The target is the ribonuclease VapC from Actinomycetes, possibly just one domain of it.

Target sequence: MNFLFDTNVIAELTTRTKPDERVLAWFHSTPRPSRYVSVITIGEIEAGVAATPDSLRQARYAQALADVRHEYRSRIAVIGEPEAITYVAMHRRLKAAGTNIDPADALIAATALANDWTVATRNAKHFERTGASVVNPWDHAA

Starting nanobody, numbered sequentially along the chain: DVQLQASGGGSVQAGGSLRLSCVASQNNIEDFTFGWYRQVPGSQRERVALILFDATLYAGSVEGRFTISRDNAKNSIYLQMNNLKPEDSAVYYCRAQYSGKYWGQGTQVTVSS

In silico complex, binder last:
């Protein structure tokens, strides 16, 4: 089973001095080759680094981003044609149902769905009705 | 919550065709994402086809030979399998997803050379 980590999971694992024990236990229960990060998450972390006003915090976040790029260098999921097709269909279905979704969440869900992966996220409700499989590491029994 | 009944499996010679059907217990299936999966003993299930709204995706190994479709009036999802090969032999499962994941019972497809 392959996992696509949402930004909040990556942030918990890389920017917290003491990550939640349930998230850590869940993370260590996954094989390293099964762990993927979306290009959207890379973009979100980069933007968060640029927006941080405190220089010491910005440097720490920049280091976390570098560590993510290194750890996931062969497991960064791109948005190609299958992901784009899935995204457009998902967006049209959700729009027809009157459901709003953040574009970043929709792209992450579409990437997972196109690859038959599971989204790992704290915000499982945001992925409701996307059709993607979802797991919340904060619900893991530690 | 949602029950799925898969059928249409059987034995066929290479080059033949089969049509699998999956009937959902619940109306308004247009909101669900559906997939057809297959499993060979000792292996994990692999997805061969997906239908989401008006879009379809296929595994490379079946593209051009398999077609997934939906009939909302009959609460049914189909997999048309043409030009079947011995490597297509497997137990086939349909899967529905909306807020949860629901699996049908498997139906055996056996393709002889």
């Amino acid at each position: 089973m392959n996992f696509l980590f949402d930004t909040n999971v990556i942030a918990e694992l890389t920017t917290r001095t003491k990550p939640d024990e349930r998230v850590l236990a869940w993370f260590h229960s996954t094989p390293r080759p099964s762990r993927y990060v979306s290009v959207i998450t890379i973009g979100e972390i980069e933007a968060g680094v640029a927006a941080t006003p405190d220089s010491l915090r910005q440097a720490r976040y920049a280091q976390a981003l570098a560590d993510v790029r290194h750890e996931y260098r062969s497991r960064i999921a791109v948005i190609g044609e299958p992901e784009a097709i899935t995204y457009v269909a998902m967006h049209r279905r959700l729009k027809a149902a009157g459901t709003n979704i953040d574009p970043a969440d929709a792209l992450i869900a579409a990437t997972a769905l196109a690859n038959d992966w599971t989204v790992a996220t704290r915000n499982a409700k945001h992925f409701e009705r996307t059709g993607a499989s979802v797991v919340n590491p904060w619900d893991h029994a530690a | 919550d949602v029950q799925l009944q898969a059928s249409g499996g059987g034995s066929v010679q290479a080059g033949g065709s089969l049509r699998l059907s999956c009937v959902a217990s619940q109306n308004n299936i247009e909101d669900f994402t559906f997939g057809w999966y297959r499993q060979v003993p000792g292996s994990q299930r692999e997805r061969v086809a997906l239908i989401l709204f008006d879009a379809t995706l296929y595994a490379g190994s079946v593209e051009g030979r398999f077609t997934i479709s939906r009939d909302n009036a009959k609460n049914s999802i189909y997999l048309q399998m043409n030009n079947l090969k011995p490597e297509d032999s497997a137990v086939y499962y349909c899967r529905a997803q909306y807020s949860g994941k629901y699996w049908g019972q498997g139906t055996q497809v056996t393709v002889s050379s």

All structures and outcomes here are computed rather than measured, so read every effect on binding as a prediction.

## Mutant 1: positions 50 and 53

L to F at position 50 and F to R at position 53: predicted binding holds about steady against the starting nanobody, our first template.

Both sit in CDR2. F50 keeps leucine's contact with the target's L113 and also reaches T86. R53 still rests against the target's R93 but leaves R92, which also loses its salt bridge to the binder's D54. Gains and losses may cancel, and the template stays.

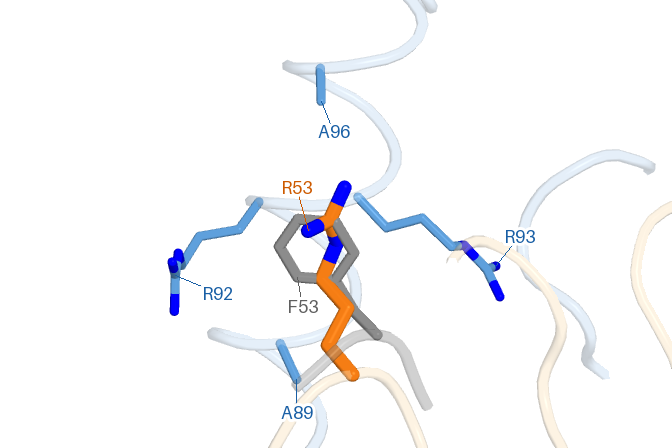
F to R at position 53 near the target's A89, R92 and R93, with the old side chain gray, the new one orange and target residues blue. Dashes in these pictures mark polar contacts in a single prediction; a bond that most other predictions lack is treated as absent in the text.

## Mutant 2: positions 31 and 57

As a result of D to N at position 31 and L to V at position 57, much of the predicted affinity is lost.

The mutant cannot be placed reliably on the target. In the template, D31 in CDR1 hydrogen bonds through its backbone to the target's R93, while L57 in CDR2 covers P82 and A114. Asparagine removes a negative charge near an arginine, and valine shortens a hydrophobic contact. Either could be responsible, and neither is kept.

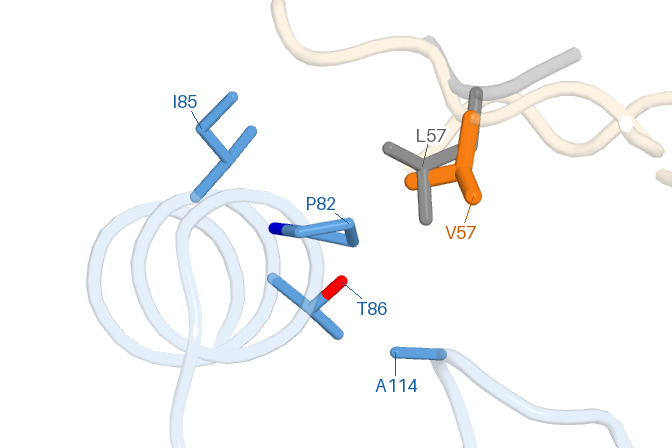
L to V at position 57, beside the target's P82, I85, T86 and A114.

## Mutant 3: positions 33 and 55

The binder is modified through T to G at position 33 and A to V at position 55, and its predicted affinity falls sharply.

No dependable binding arrangement emerges. Glycine removes T33's hydrogen bond to the target's R93 and may loosen CDR1. A55 in CDR2 only grazes the target's helix at I85 and A89, where a branched valine might not fit. Both mutations are dropped.

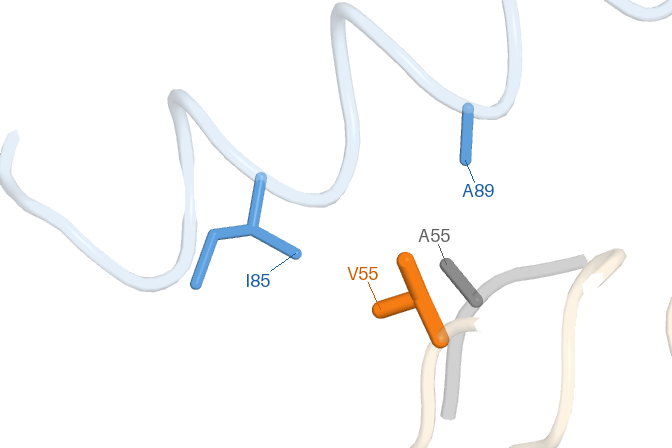
A to V at position 55, facing the target's I85 and A89.

## Mutant 4: positions 52 and 53

Following L to R at position 52 and F to Y at position 53, predicted affinity decreases greatly relative to the template.

The mutant's placement is uncertain. The template's L52 lies against the target's A89, M90 and R93, with F53 alongside on R92 and R93. Arginine at 52 would bring positive charge to a partly greasy patch that already carries one. That seems likelier to hurt than tyrosine's added hydroxyl, though the two are not separated. The template stands.

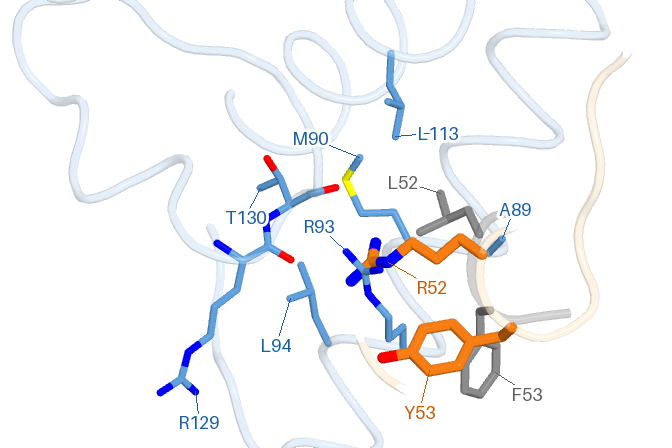
L to R at position 52 and F to Y at position 53, laid onto the template's pose near the target's A89, M90, R93 and L113.

## Mutant 5: positions 53 and 98

F to L at position 53 with Y to F at position 98 makes predicted binding little different.

L53 lies against the target's R92 and R93 just as phenylalanine does, suggesting that this contact needs no aromatic ring. In CDR3, F98 gives up tyrosine's hydrogen bond to the target's R129 but leans on that residue instead. With no clear gain, the template is retained.

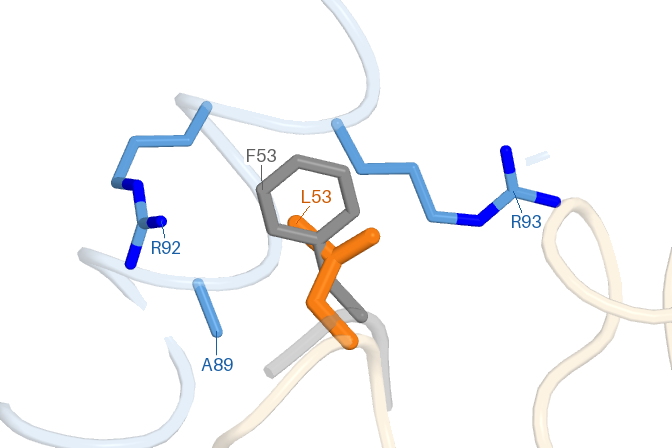
F to L at position 53, next to the target's A89, R92 and R93.

## Mutant 6: positions 52 and 55

L to Q at position 52 with A to Y at position 55 is strongly unfavorable for predicted binding.

The model finds no convincing fit. Glutamine puts a polar amide where leucine meets the target's A89 and M90, and tyrosine may crowd I85 and A89. Both positions have featured in earlier setbacks, so either is a suspect. Neither mutation goes forward.

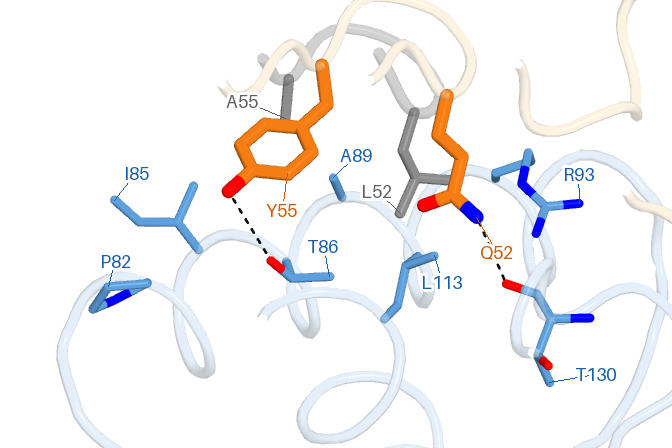
L to Q at position 52 and A to Y at position 55, with the target's I85, T86, A89 and R93.

## Mutant 7: positions 33 and 99

T to A at position 33 and S to G at position 99: predicted binding improves over the template.

S99 in CDR3 has no lasting contact, whereas the backbone of G99 hydrogen bonds to the target's G131 backbone and to S133. Glycine's flexibility plausibly lets the loops lie closer together. A33 gives up the hydrogen bond to the target's R93, which forms salt bridges with the binder's E30 and D31 instead.

CDR2 resettles too: F53 reaches the target's M90, and L52 trades its old partners for T86 and L113. The credit cannot be divided, and both mutations enter the new template.

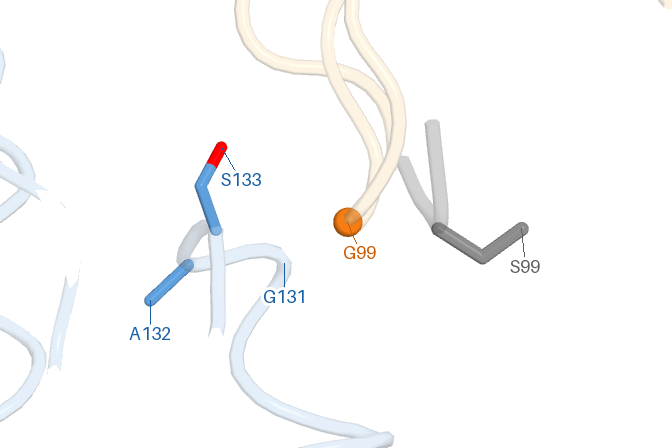
S to G at position 99 by the target's G131, A132 and S133, with the old binder laid onto the new pose.

## Mutant 8: positions 52 and 53

As a result of L to T at position 52 and F to V at position 53, predicted affinity drops steeply.

There is no trustworthy complex to inspect. The template's L52 covers the target's T86 and L113, and F53 spans A89, M90 and R93. Shrinking both, while making one polar, probably leaves this helical surface poorly covered. The template is unchanged.

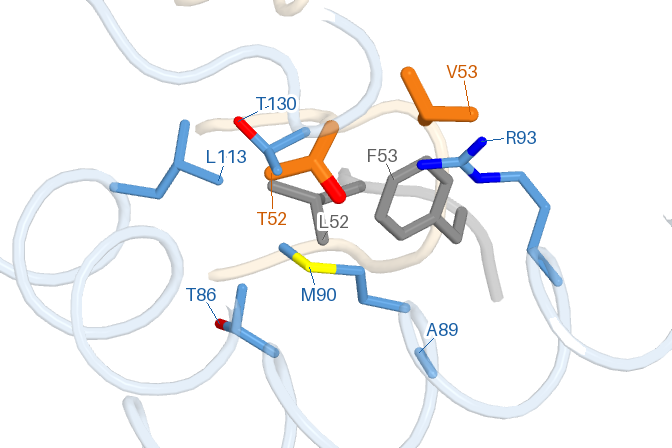
L to T at position 52 and F to V at position 53, near the target's T86, A89, M90, R93 and L113.

## Mutant 9: positions 30 and 52

With E to Y at position 30 and L to D at position 52, the binder's predicted affinity falls a long way.

Its position on the target is unresolved. Tyrosine cannot make E30's salt bridge with the target's R93, and aspartate would press a charge against T86 and L113, where shedding water is costly. Every polar or charged residue tried at 52 has come with a large setback, though always alongside another mutation. This pair is discarded.

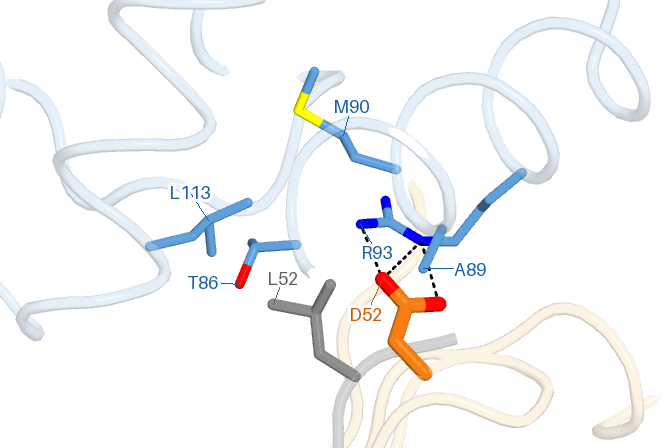
L to D at position 52, among the target's T86, A89, M90 and L113.

## Mutant 10: positions 95 and 97

Predicted affinity following R to K at position 95 and Q to T at position 97 decreases against the template.

These CDR3 mutations preserve a good deal. K95 still forms a salt bridge with the target's D116, and T97 still hydrogen bonds to the G131 backbone, although its bond to S133 becomes a simple touch. The binder's Y98 and G99 lose their hold on G131, and new contacts from D31, A33 and L52 apparently do not compensate. Lysine may anchor the loop less well than arginine's broad, charged tip. The template stays.

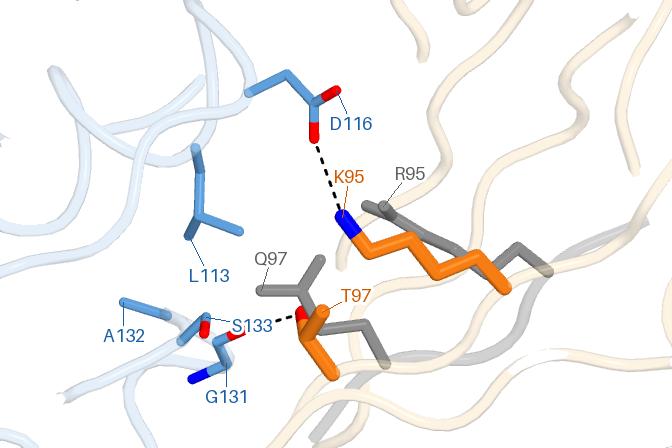
R to K at position 95 and Q to T at position 97, with the target's D116, G131 and S133.

## Mutant 11: positions 52 and 98

L to V at position 52 with Y to R at position 98 makes predicted binding stronger.

The mutated residues' contacts do not explain it. V52 only brushes the target's T86, A89, L113 and T130. R98 skims E128, G131 and A132, without tyrosine's hydrogen bond to the E128 backbone or its contact with R129.

Elsewhere, the binder's A33, R47 and L50 settle against the target's G131, D116 and L113, respectively, while D54's salt bridge to R92 and G99's bond to G131 go. A smaller, still hydrophobic residue at 52 may let its neighbors sit closer. This mutant becomes the template.

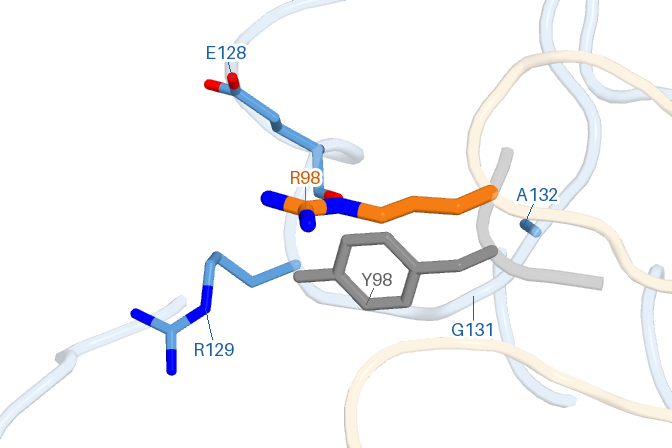
Y to R at position 98, beside the target's E128, R129, G131 and A132.

## Mutant 12: positions 31 and 50

D to E at position 31 with L to V at position 50 is unfavorable for predicted binding.

In this template, D31 forms a salt bridge with the target's R129 and L50 touches L113. Neither replacement holds a contact. Glutamate keeps the charge but may carry it too far, while valine seems too short to reach. Both are set aside.

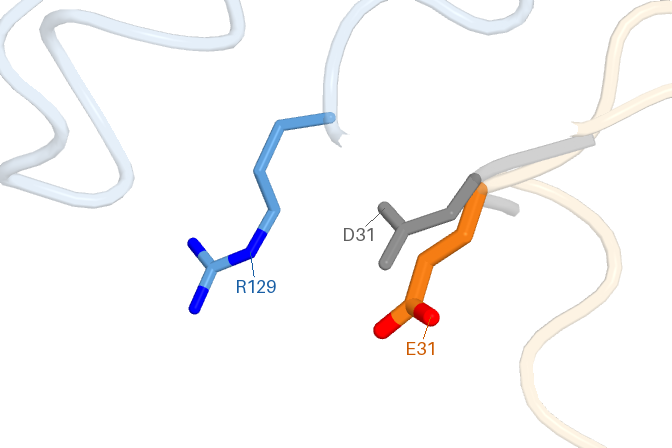
D to E at position 31, with the target's R129.

## Mutant 13: positions 95 and 99

R to Y at position 95 and G to K at position 99: predicted binding deteriorates severely versus the template.

Neutral Y95 hardly meets the target's D116, so the salt bridge is gone. The template's G99 pairs backbone to backbone with the target's A132 and V134. K99 keeps the V134 bond but swaps A132 for S133. The binder's Q97 moves against A132 and S133, and A33 leaves G131. The lost charge pair is a plausible cause, though lysine may also strain the loop. Neither mutation is kept.

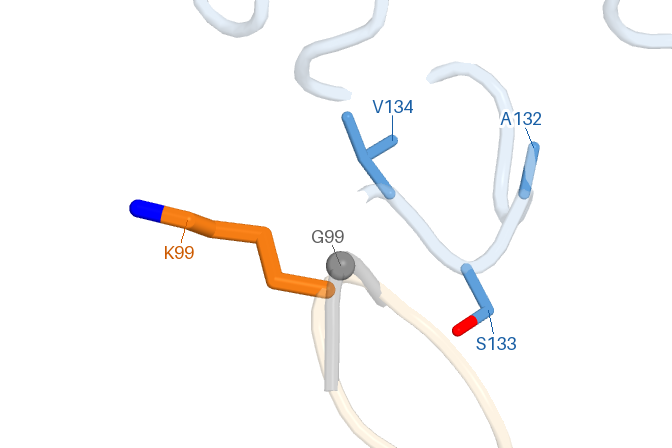
G to K at position 99, along the target's A132, S133 and V134.

## Mutant 14: positions 30 and 98

As a result of E to Q at position 30 and R to N at position 98, little predicted affinity is gained or lost.

The template's E30 now only grazes the target's R93, and Q30 does likewise, so charge here seems dispensable. N98 hydrogen bonds to the target's backbone at R129 and G131, and the binder's D31 nestles against R129. The extra contacts bring no clear advantage, and the template remains.

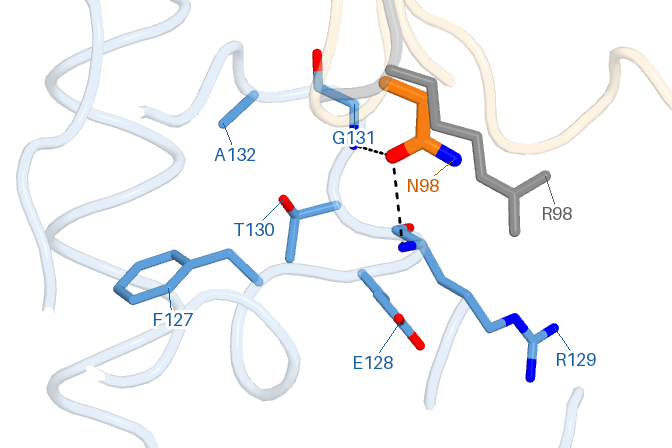
R to N at position 98, near the target's E128, R129 and G131.

## Mutant 15: positions 53 and 97

Through F to M at position 53 and Q to Y at position 97, the binder's predicted affinity falls markedly.

The nanobody shifts on the target. F53 sits among the target's A89, M90, R93 and T130, but M53 moves to R92 and R93. Y97 lies against L113 and G131 without glutamine's hydrogen bond to the G131 backbone. Despite new contacts from the binder's D31, V52 and R95, G99 loses its pairing with the target's A132 and V134. The bulky tyrosine may pry the loops apart. The template is kept.

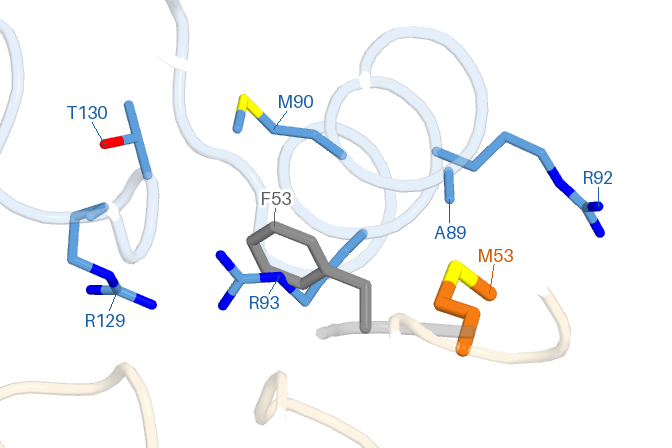
F to M at position 53, with the target's A89, M90, R92, R93 and T130.

## Mutant 16: positions 53 and 97

Following F to H at position 53 and Q to T at position 97, predicted affinity increases over the template.

H53 keeps phenylalanine's contacts and adds hydrogen bonds to the target's R93 and the T130 backbone. A ring with polar nitrogens seems well suited to this partly greasy, partly polar site. T97 preserves the bond to the target's G131, while the binder's D31 gains contact with R129 and a backbone bond to G131.

T97 also appears in the weaker mutant 10, which hints that histidine matters more, though neither is tested alone. Both join the template.

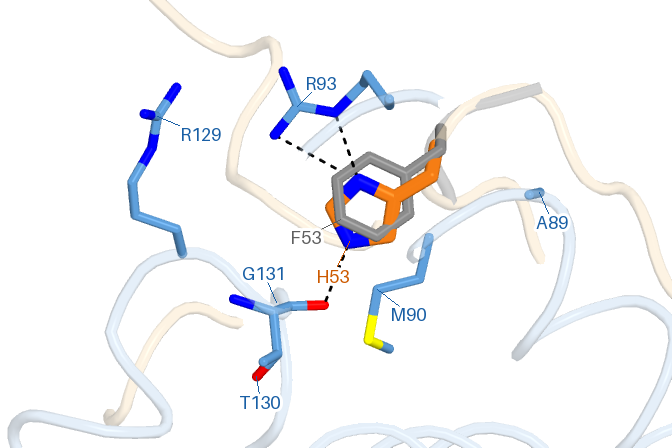
F to H at position 53, surrounded by the target's A89, M90, R93 and T130.

## Mutant 17: positions 31 and 101

D to S at position 31 with K to L at position 101 makes predicted binding weaker.

The template's D31 forms salt bridges with the target's R93 and R129 and a backbone bond with G131. S31 merely brushes R129 and G131, and the binder's R98 loses its bond to the E128 backbone. In CDR3, L101 touches the target's S133 much as lysine does, so the missing aspartate is the likelier cause. The template stands.

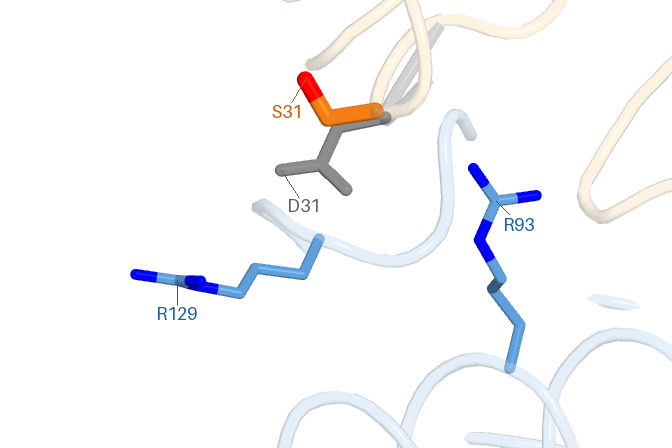
D to S at position 31, near the target's R93 and R129.

## What this target wants

The best design is mutant 16, whose predicted binding is far better than the starting nanobody's and whose interface is modeled with confidence. It carries A33, V52, H53, T97, R98 and G99.

Final sequence: DVQLQASGGGSVQAGGSLRLSCVASQNNIEDFAFGWYRQVPGSQRERVALIVHDATLYAGSVEGRFTISRDNAKNSIYLQMNNLKPEDSAVYYCRATRGGKYWGQGTQVTVSS

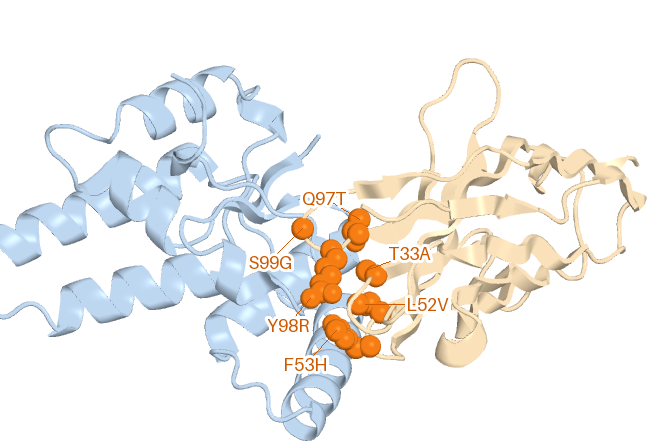
The final complex, with the target pale blue, the binder pale orange and side chains that differ from the start as orange spheres.

The predictions favor charge pairing at both ends of the site. The binder's D31 engages the target's R93 and R129, while R95 pairs with D116, supported by framework residues Y37 and R47.

Against the target's helices, they favor hydrophobic CDR2 residues: L50 and V52 on L113, a small A55 on I85, and L57 on P82 and A114. Position 53 does best with histidine, which both covers the helix and makes hydrogen bonds.

Along the target's loop from G131 to V134, they favor compact residues and backbone hydrogen bonds, supplied by the binder's A33, T97 and G99. Positions 30 and 98 look more forgiving.

Since all mutations come in pairs, the cautions are inferences. The predictions argue against polar or charged residues at 52, added bulk at 55, 97 or 99, shortening L50 or L57, and replacing D31 or R95, even with the same charge.